# Editing a nanobody against a Helicobacter cetorum copper iron binding protein

The starting design is a nanobody that sits against a helix and the following loop of the copper iron binding protein from Helicobacter cetorum. Every structure and binding outcome here is a computed prediction, not a laboratory measurement.

Target, possibly one domain of the protein: MKASFFVPTITSGSCIERLESYIGDLDGVSHVDVSVAKKKVLVKFSSATSTKAIVEAIRDAGYEAMFNAEEDF

Starting binder: DVQLQASGGGSVQAGGSLRLSCVASQNIFSFRIMGWYRQVPGSQRERVALILDDVPLYAGSVEGRFTISRDNAKNSIYLQMNNLKPEDSAVYYCRAKSDEAYWGQGTQVTVSS

Backbone model:
């Protein structure tokens, strides 16, 4: 499964390692891609975790987070 | 099958120091993320410190006081805990993650005022 998360409080490349660690440590997470420019985090994960758990991990890392399914079509 | 053995817990007075050790049964080079969690009875385990490859990361409540380190030659990670506070009292667990995740057995840390 893949999901994208809007993280408006990403400000610099120093966020990348913290977000990768907090999200990547979750059971079932296999890949984390942080885009500072887009303020987005893409996560590949299995059913061992959820979008809710991923949002919680981003918040534990110290960032605001929203799970947005692709809004349009 | 990977086994993790945590040790080094104990009782200290506030302001004291402890060093936790976690020894893996296998080579730890392949674990991208290792770290320490802690748990107080009735609460969820919380992240204390993680190390992504060789980059340490800390919870805000412990930053500046705790240091995580990794020794691949000894298949171990460590947590140096300085200036301990009563709120640091918990059972501490080590964790290693690659595709699969492994937990150590806990070691109790008790900080008295």
């Amino acid at each position: 499964m893949k999901a994208s998360f809007f993280v408006p409080t990403i400000t610099s490349g120093s966020c990348i390692e913290r977000l990768e660690s907090y999200i990547g440590d979750l059971d079932g997470v296999s890949h984390v891609d942080v885009s500072v420019a887009k303020k987005k985090v893409l996560v590949k994960f299995s059913s061992a975790t959820s979008t809710k758990a991923i949002v919680e991990a981003i918040r534990d890392a110290g960032y605001e987070a929203m799970f947005n399914a692709e809004e349009d079509f | 099958d990977v086994q993790l053995q945590a040790s080094g817990g104990g009782s200290v007075q506030a302001g004291g120091s402890l060093r936790l050790s976690c020894v893996a049964s296998q080579n730890i080079f392949s674990f991208r993320i290792m770290g320490w969690y802690r748990q107080v009875p009735g609460s969820q385990r919380e992240r204390v410190a993680l190390i992504l490859d060789d980059v340490p990361l800390y919870a805000g409540s412990v930053e500046g006081r705790f240091t995580i380190s990794r020794d691949n030659a000894k298949n171990s990670i460590y947590l140096q805990m300085n200036n301990l506070k009563p709120e640091d009292s918990a059972v501490y667990y080590c964790r290693a993650k690659s595709d699969e995740a492994y937990w150590g057995q806990g070691t109790q840390v008790t900080v008295s005022s």

Numbering is sequential along each chain. The binder's CDR2 loop lies along target E17, R18, S21 and Y22, while CDR1, CDR3 and framework Y37 converge on target D25. Framework R47 hydrogen-bonds to the backbone of target Y22 and forms a salt bridge with target D60.

Each round edits the reference, the best binder so far, and only improvements carry forward.

## Round 1: R to Y at position 32

Binder R32, in CDR1, grazes target E20. Would tyrosine here mature affinity?

No, it erodes predicted affinity. The variant has no reliable placement, and so faint an original contact hardly explains why.

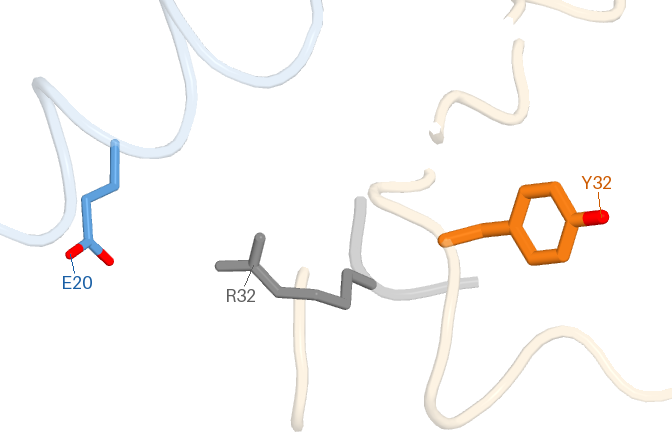
R (gray) to Y (orange) at position 32, overlaid on the reference pose, with target E20 in blue. Each close-up shows one of several predicted models, with close polar atoms joined by dashes; the discussion ignores those that don't recur across predictions.

## Round 2: L to I at position 52, D to R at position 53

In CDR2, L52 rests against target E17, while D53 has no lasting contact. Is this pair of edits an improvement or a regression?

A predicted regression. The pose becomes uncertain, and the two effects cannot be separated.

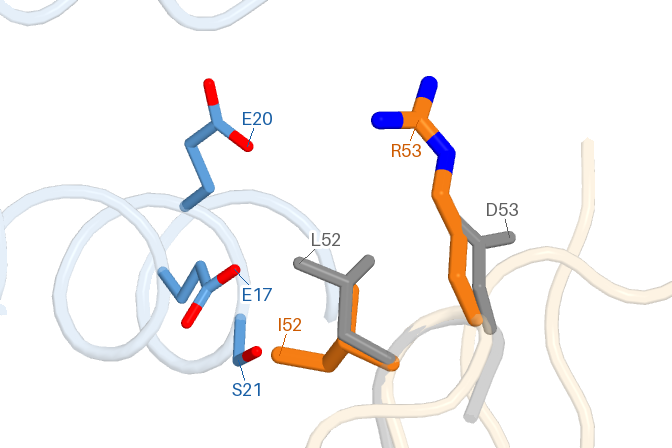
L to I at position 52 and D to R at position 53, overlaid beside target E17, E20 and S21.

## Round 3: R to Y at position 95

In CDR3, R95 forms salt bridges with target D25 and D27 and hydrogen-bonds to the D25 backbone. Is the tyrosine variant worse at binding?

Yes, it is predicted to be worse, with no dependable pose. A neutral ring probably cannot replace a positive charge between two acids.

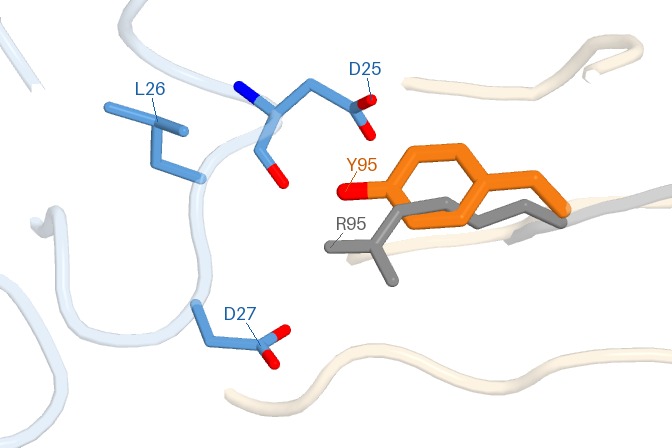
R to Y at position 95, overlaid beside target D25, L26 and D27.

## Round 4: R to I at position 32, L to F at position 57, R to K at position 95

Binder R32 brushes target E20, L57 in CDR2 leans on target R18, and R95 pairs with target D25 and D27. Do these edits make a weaker binder?

Yes, weaker as modelled, and its placement is unclear. Lysine keeps the charge but may lack arginine's ability to span both acids, though no edit is isolated.

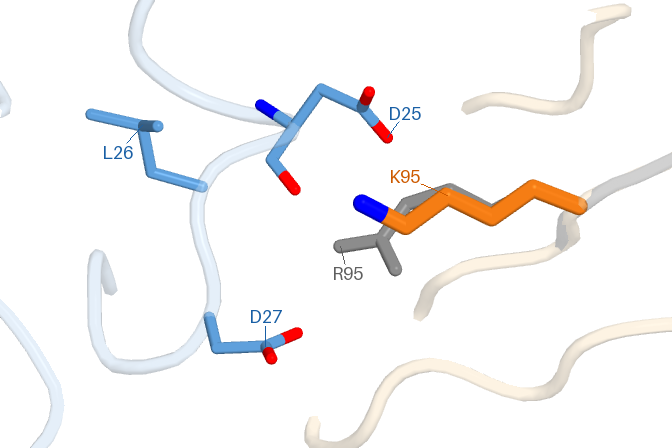
R to K at position 95, overlaid beside target D25, L26 and D27.

## Round 5: K to N at position 97

In CDR3, K97 hydrogen-bonds to the backbones of target G24 and V29 and lies against D25. What does asparagine do to the interaction?

It loosens the predicted interaction, leaving the pose unresolved. Asparagine is uncharged and probably too short to reach both backbone groups.

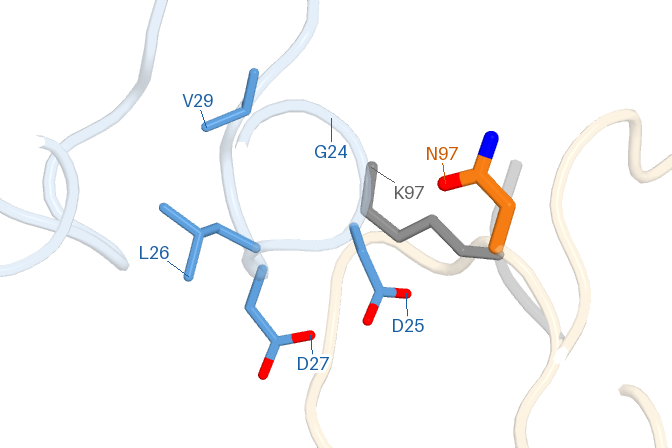
K to N at position 97, overlaid beside target G24, D25 and V29.

## Round 6: L to W at position 57, Y to F at position 58

Binder L57 touches target R18, and neighbouring Y58 hydrogen-bonds to R18 through its own backbone. How is binding affected?

Negatively, in the prediction, with no trustworthy pose. Phenylalanine keeps that backbone, so tryptophan's bulk is a plausible but unproven cause.

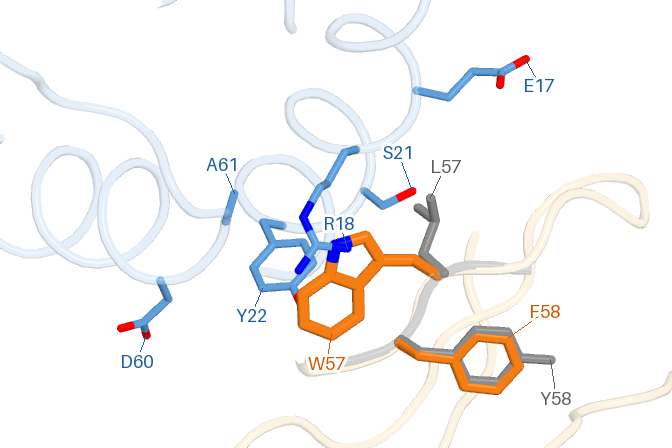
L to W at position 57 and Y to F at position 58, overlaid beside target R18, Y22 and D60.

## Round 7: L to F at position 52

Binder L52 lies against target E17. Would phenylalanine count as an affinity-maturing edit?

No, computed affinity falls. The new contacts are uncertain, but a rigid ring may fit poorly against the helix.

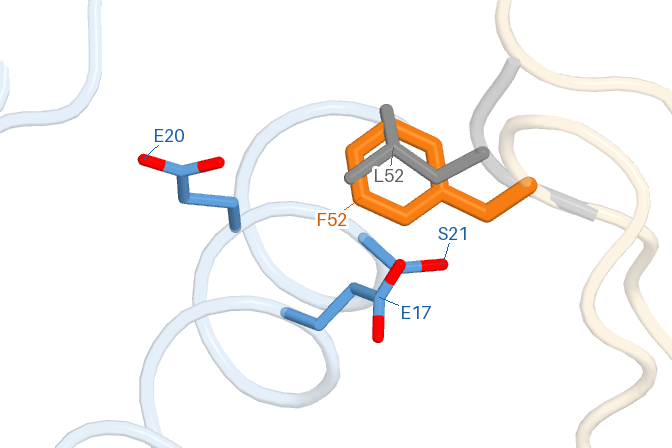
L to F at position 52, with target E17, E20 and S21.

## Round 8: D to R at position 53, V to S at position 55, A to P at position 101

Binder D53 has no stable partner, V55 in CDR2 meets target E17, and A101 in CDR3 skims target D27. Does binding improve or regress?

It is predicted to regress, without a clear pose. Charge reversal, lost packing or a stiffened CDR3 could each contribute.

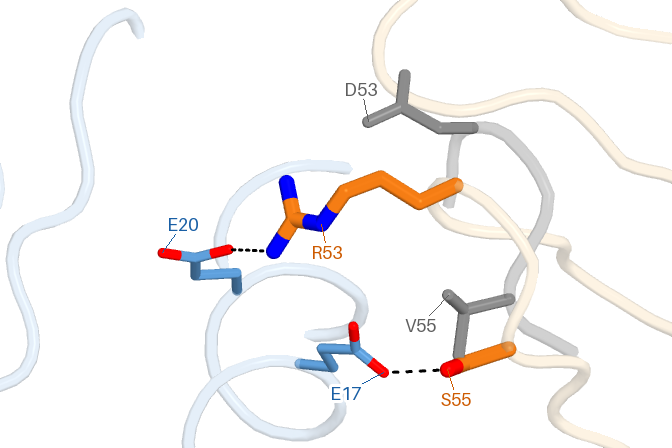
V to S at position 55 and D to R at position 53, with target E17 and E20.

## Round 9: L to I at position 52, V to S at position 55

Binder L52 and V55 both press against target E17. Does this variant bind worse than the reference?

Yes, it is expected to. No reliable pose emerges, perhaps because both contacts with E17 are reshaped at once.

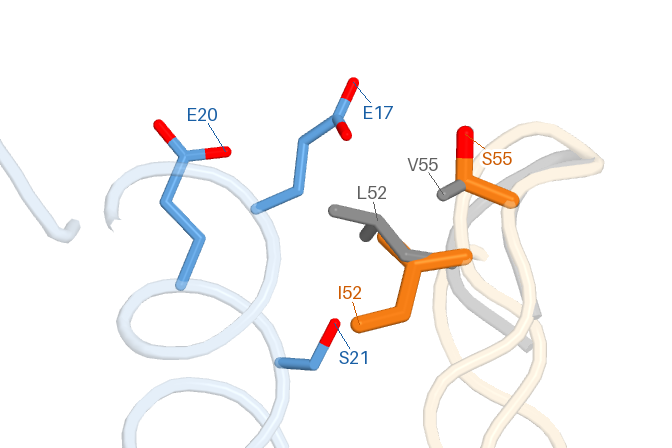
L to I at position 52 and V to S at position 55, overlaid beside target E17, E20 and S21.

## Round 10: L to I at position 50

In CDR2, L50 nestles against target S21 and Y22. Does isoleucine make the binder weaker?

Yes, predicted binding weakens and the placement becomes doubtful. The two side chains are equal in size, so branching closer to the backbone may spoil the fit.

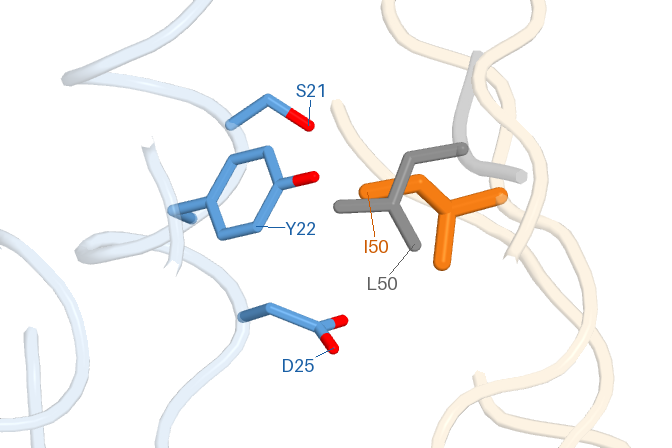
L to I at position 50, with target S21, Y22 and D25.

## Round 11: D to R at position 53, V to S at position 55

Binder D53 lacks a consistent contact, and V55 touches target E17. What do these edits do to the interaction?

They loosen the modelled interaction, and no firm pose explains why. The pair is thus unfavourable even without the proline of round 8.

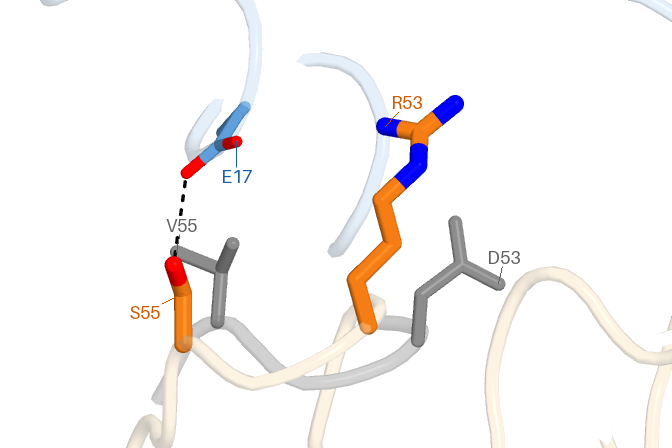
V to S at position 55 and D to R at position 53, with target E17.

## Round 12: V to I at position 55, R to A at position 95

Binder V55 meets target E17, while R95 bridges target D25 and D27. How does binding respond?

Negatively, as computed, with the pose unsettled. Alanine cannot form salt bridges, a likely cause given round 3, although isoleucine may contribute.

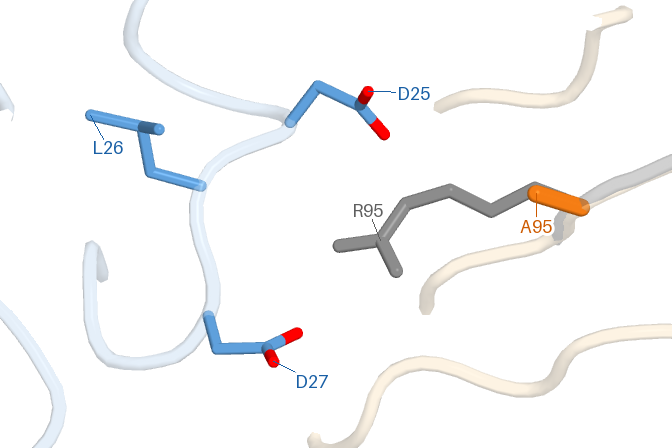
R to A at position 95, overlaid beside target D25, L26 and D27.

## Round 13: I to T at position 33

In CDR1, I33 covers target S21, G24 and D25. Would threonine mature affinity?

No, predicted affinity erodes, and the starting design remains the reference. The pose is uncertain, but smaller, polar threonine probably covers the surface around the glycine less well.

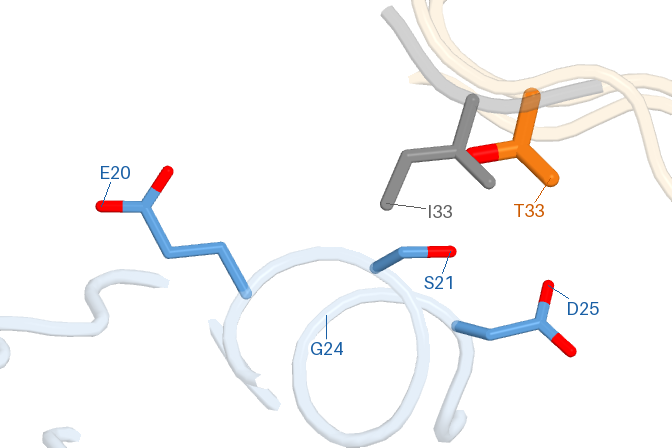
I to T at position 33, with target S21, G24 and D25.

## Round 14: L to F at position 57, S to G at position 98, D to E at position 99

Binder L57 leans on target R18, while S98 and D99 in CDR3 make no lasting contact. Is this an improvement or a regression?

A predicted improvement, and the new reference. F57 reaches target E17, R18 and S21. Broader packing may help, but the CDR3 edits could matter too, and F57 was also in the losing combination of round 4.

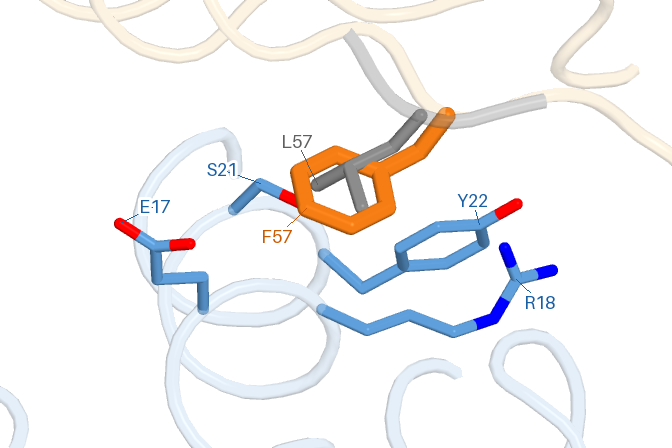
L to F at position 57, with target E17, R18, S21 and Y22.

## Round 15: V to S at position 55, P to G at position 56

Binder V55 now only grazes target E17, and adjacent P56 has no regular contact. Is this variant worse at binding?

No, it is predicted to be better, and both edits carry forward. S55 hydrogen-bonds to target E17, although binder R47 loses its bond to the target Y22 backbone and binder F57 leaves target S21.

Serine appeared in losing combinations in rounds 8, 9 and 11, so context seems important. Glycine may free the loop to aim the hydroxyl, or the earlier companion edits may have masked a benefit.

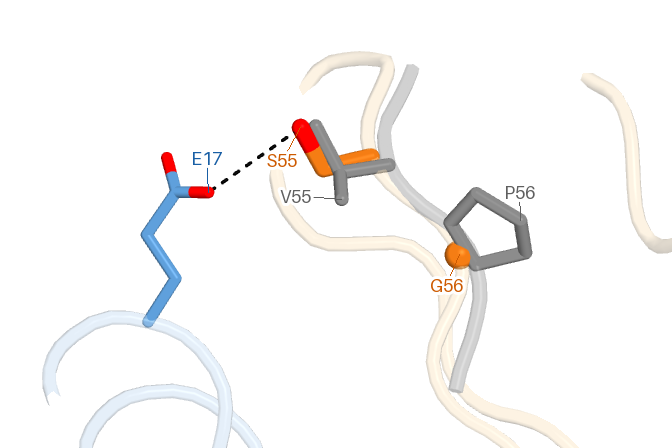
V to S at position 55 and P to G at position 56, with target E17.

## Round 16: F to I at position 57

Binder F57 rests against target E17 and R18. Does isoleucine make a weaker binder?

Not weaker but stronger, as predicted, and it becomes the reference. I57 contacts target R18 and Y22, and binder R47 regains its bond to the Y22 backbone. The compact side chain probably seats better along this helix.

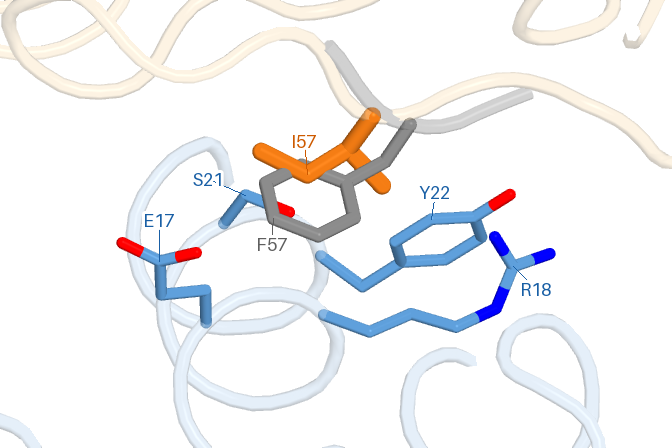
F to I at position 57, with target E17, R18, S21 and Y22.

## Round 17: F to L at position 29, L to I at position 52

In CDR1, F29 has no persistent target contact, while binder L52 lies against target E17. What do these edits do to the interaction?

They loosen the predicted interaction greatly and are dropped. I52 loses target E17 and only brushes S21. Lost packing would fit the other setbacks at this position, though L29 might also disturb CDR1.

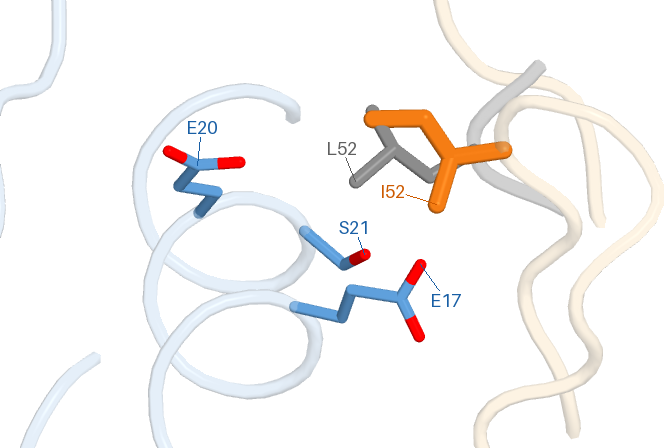
L to I at position 52, with target E17, E20 and S21.

## What this target wants from a binder

The best design comes from round 16: DVQLQASGGGSVQAGGSLRLSCVASQNIFSFRIMGWYRQVPGSQRERVALILDDSGIYAGSVEGRFTISRDNAKNSIYLQMNNLKPEDSAVYYCRAKGEEAYWGQGTQVTVSS

It carries V to S at position 55, P to G at position 56, L to I at position 57, S to G at position 98 and D to E at position 99. Its predicted binding is far better than the starting design's, with moderate confidence in the modelled interface.

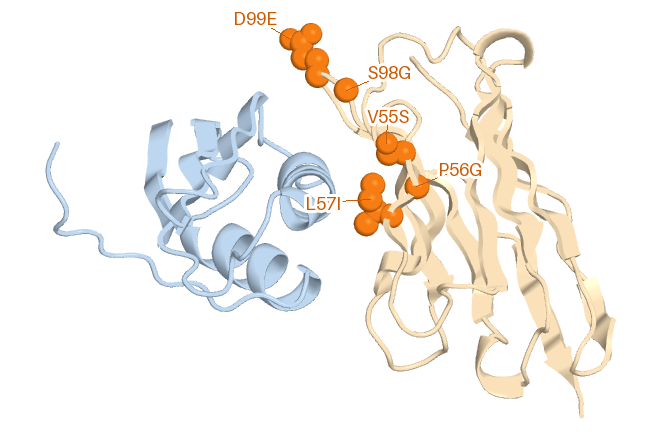
The final complex, with the target pale blue, the binder pale orange and side chains that differ from the start as orange spheres.

Around target D25 and the following loop, the predictions favour long, positive binder side chains: R95 for the two acids and K97 for the backbone. Framework Y37 and R47 add polar contacts but are untested by edits.

Along the helix, they favour aliphatic packing from binder I33, L50, L52 and I57, beside the backbone hydrogen bond of Y58. A small hydroxyl at binder position 55 suits target E17 when introduced with G56, while G98 and E99 are supported only as part of a group.

They disfavour removing the charge at binder position 95 or 97, placing threonine at 33, or swapping the leucines at 50 and 52 for the alternatives tried. Even isoleucine for leucine can lower predicted binding, so shape appears to matter alongside hydrophobicity.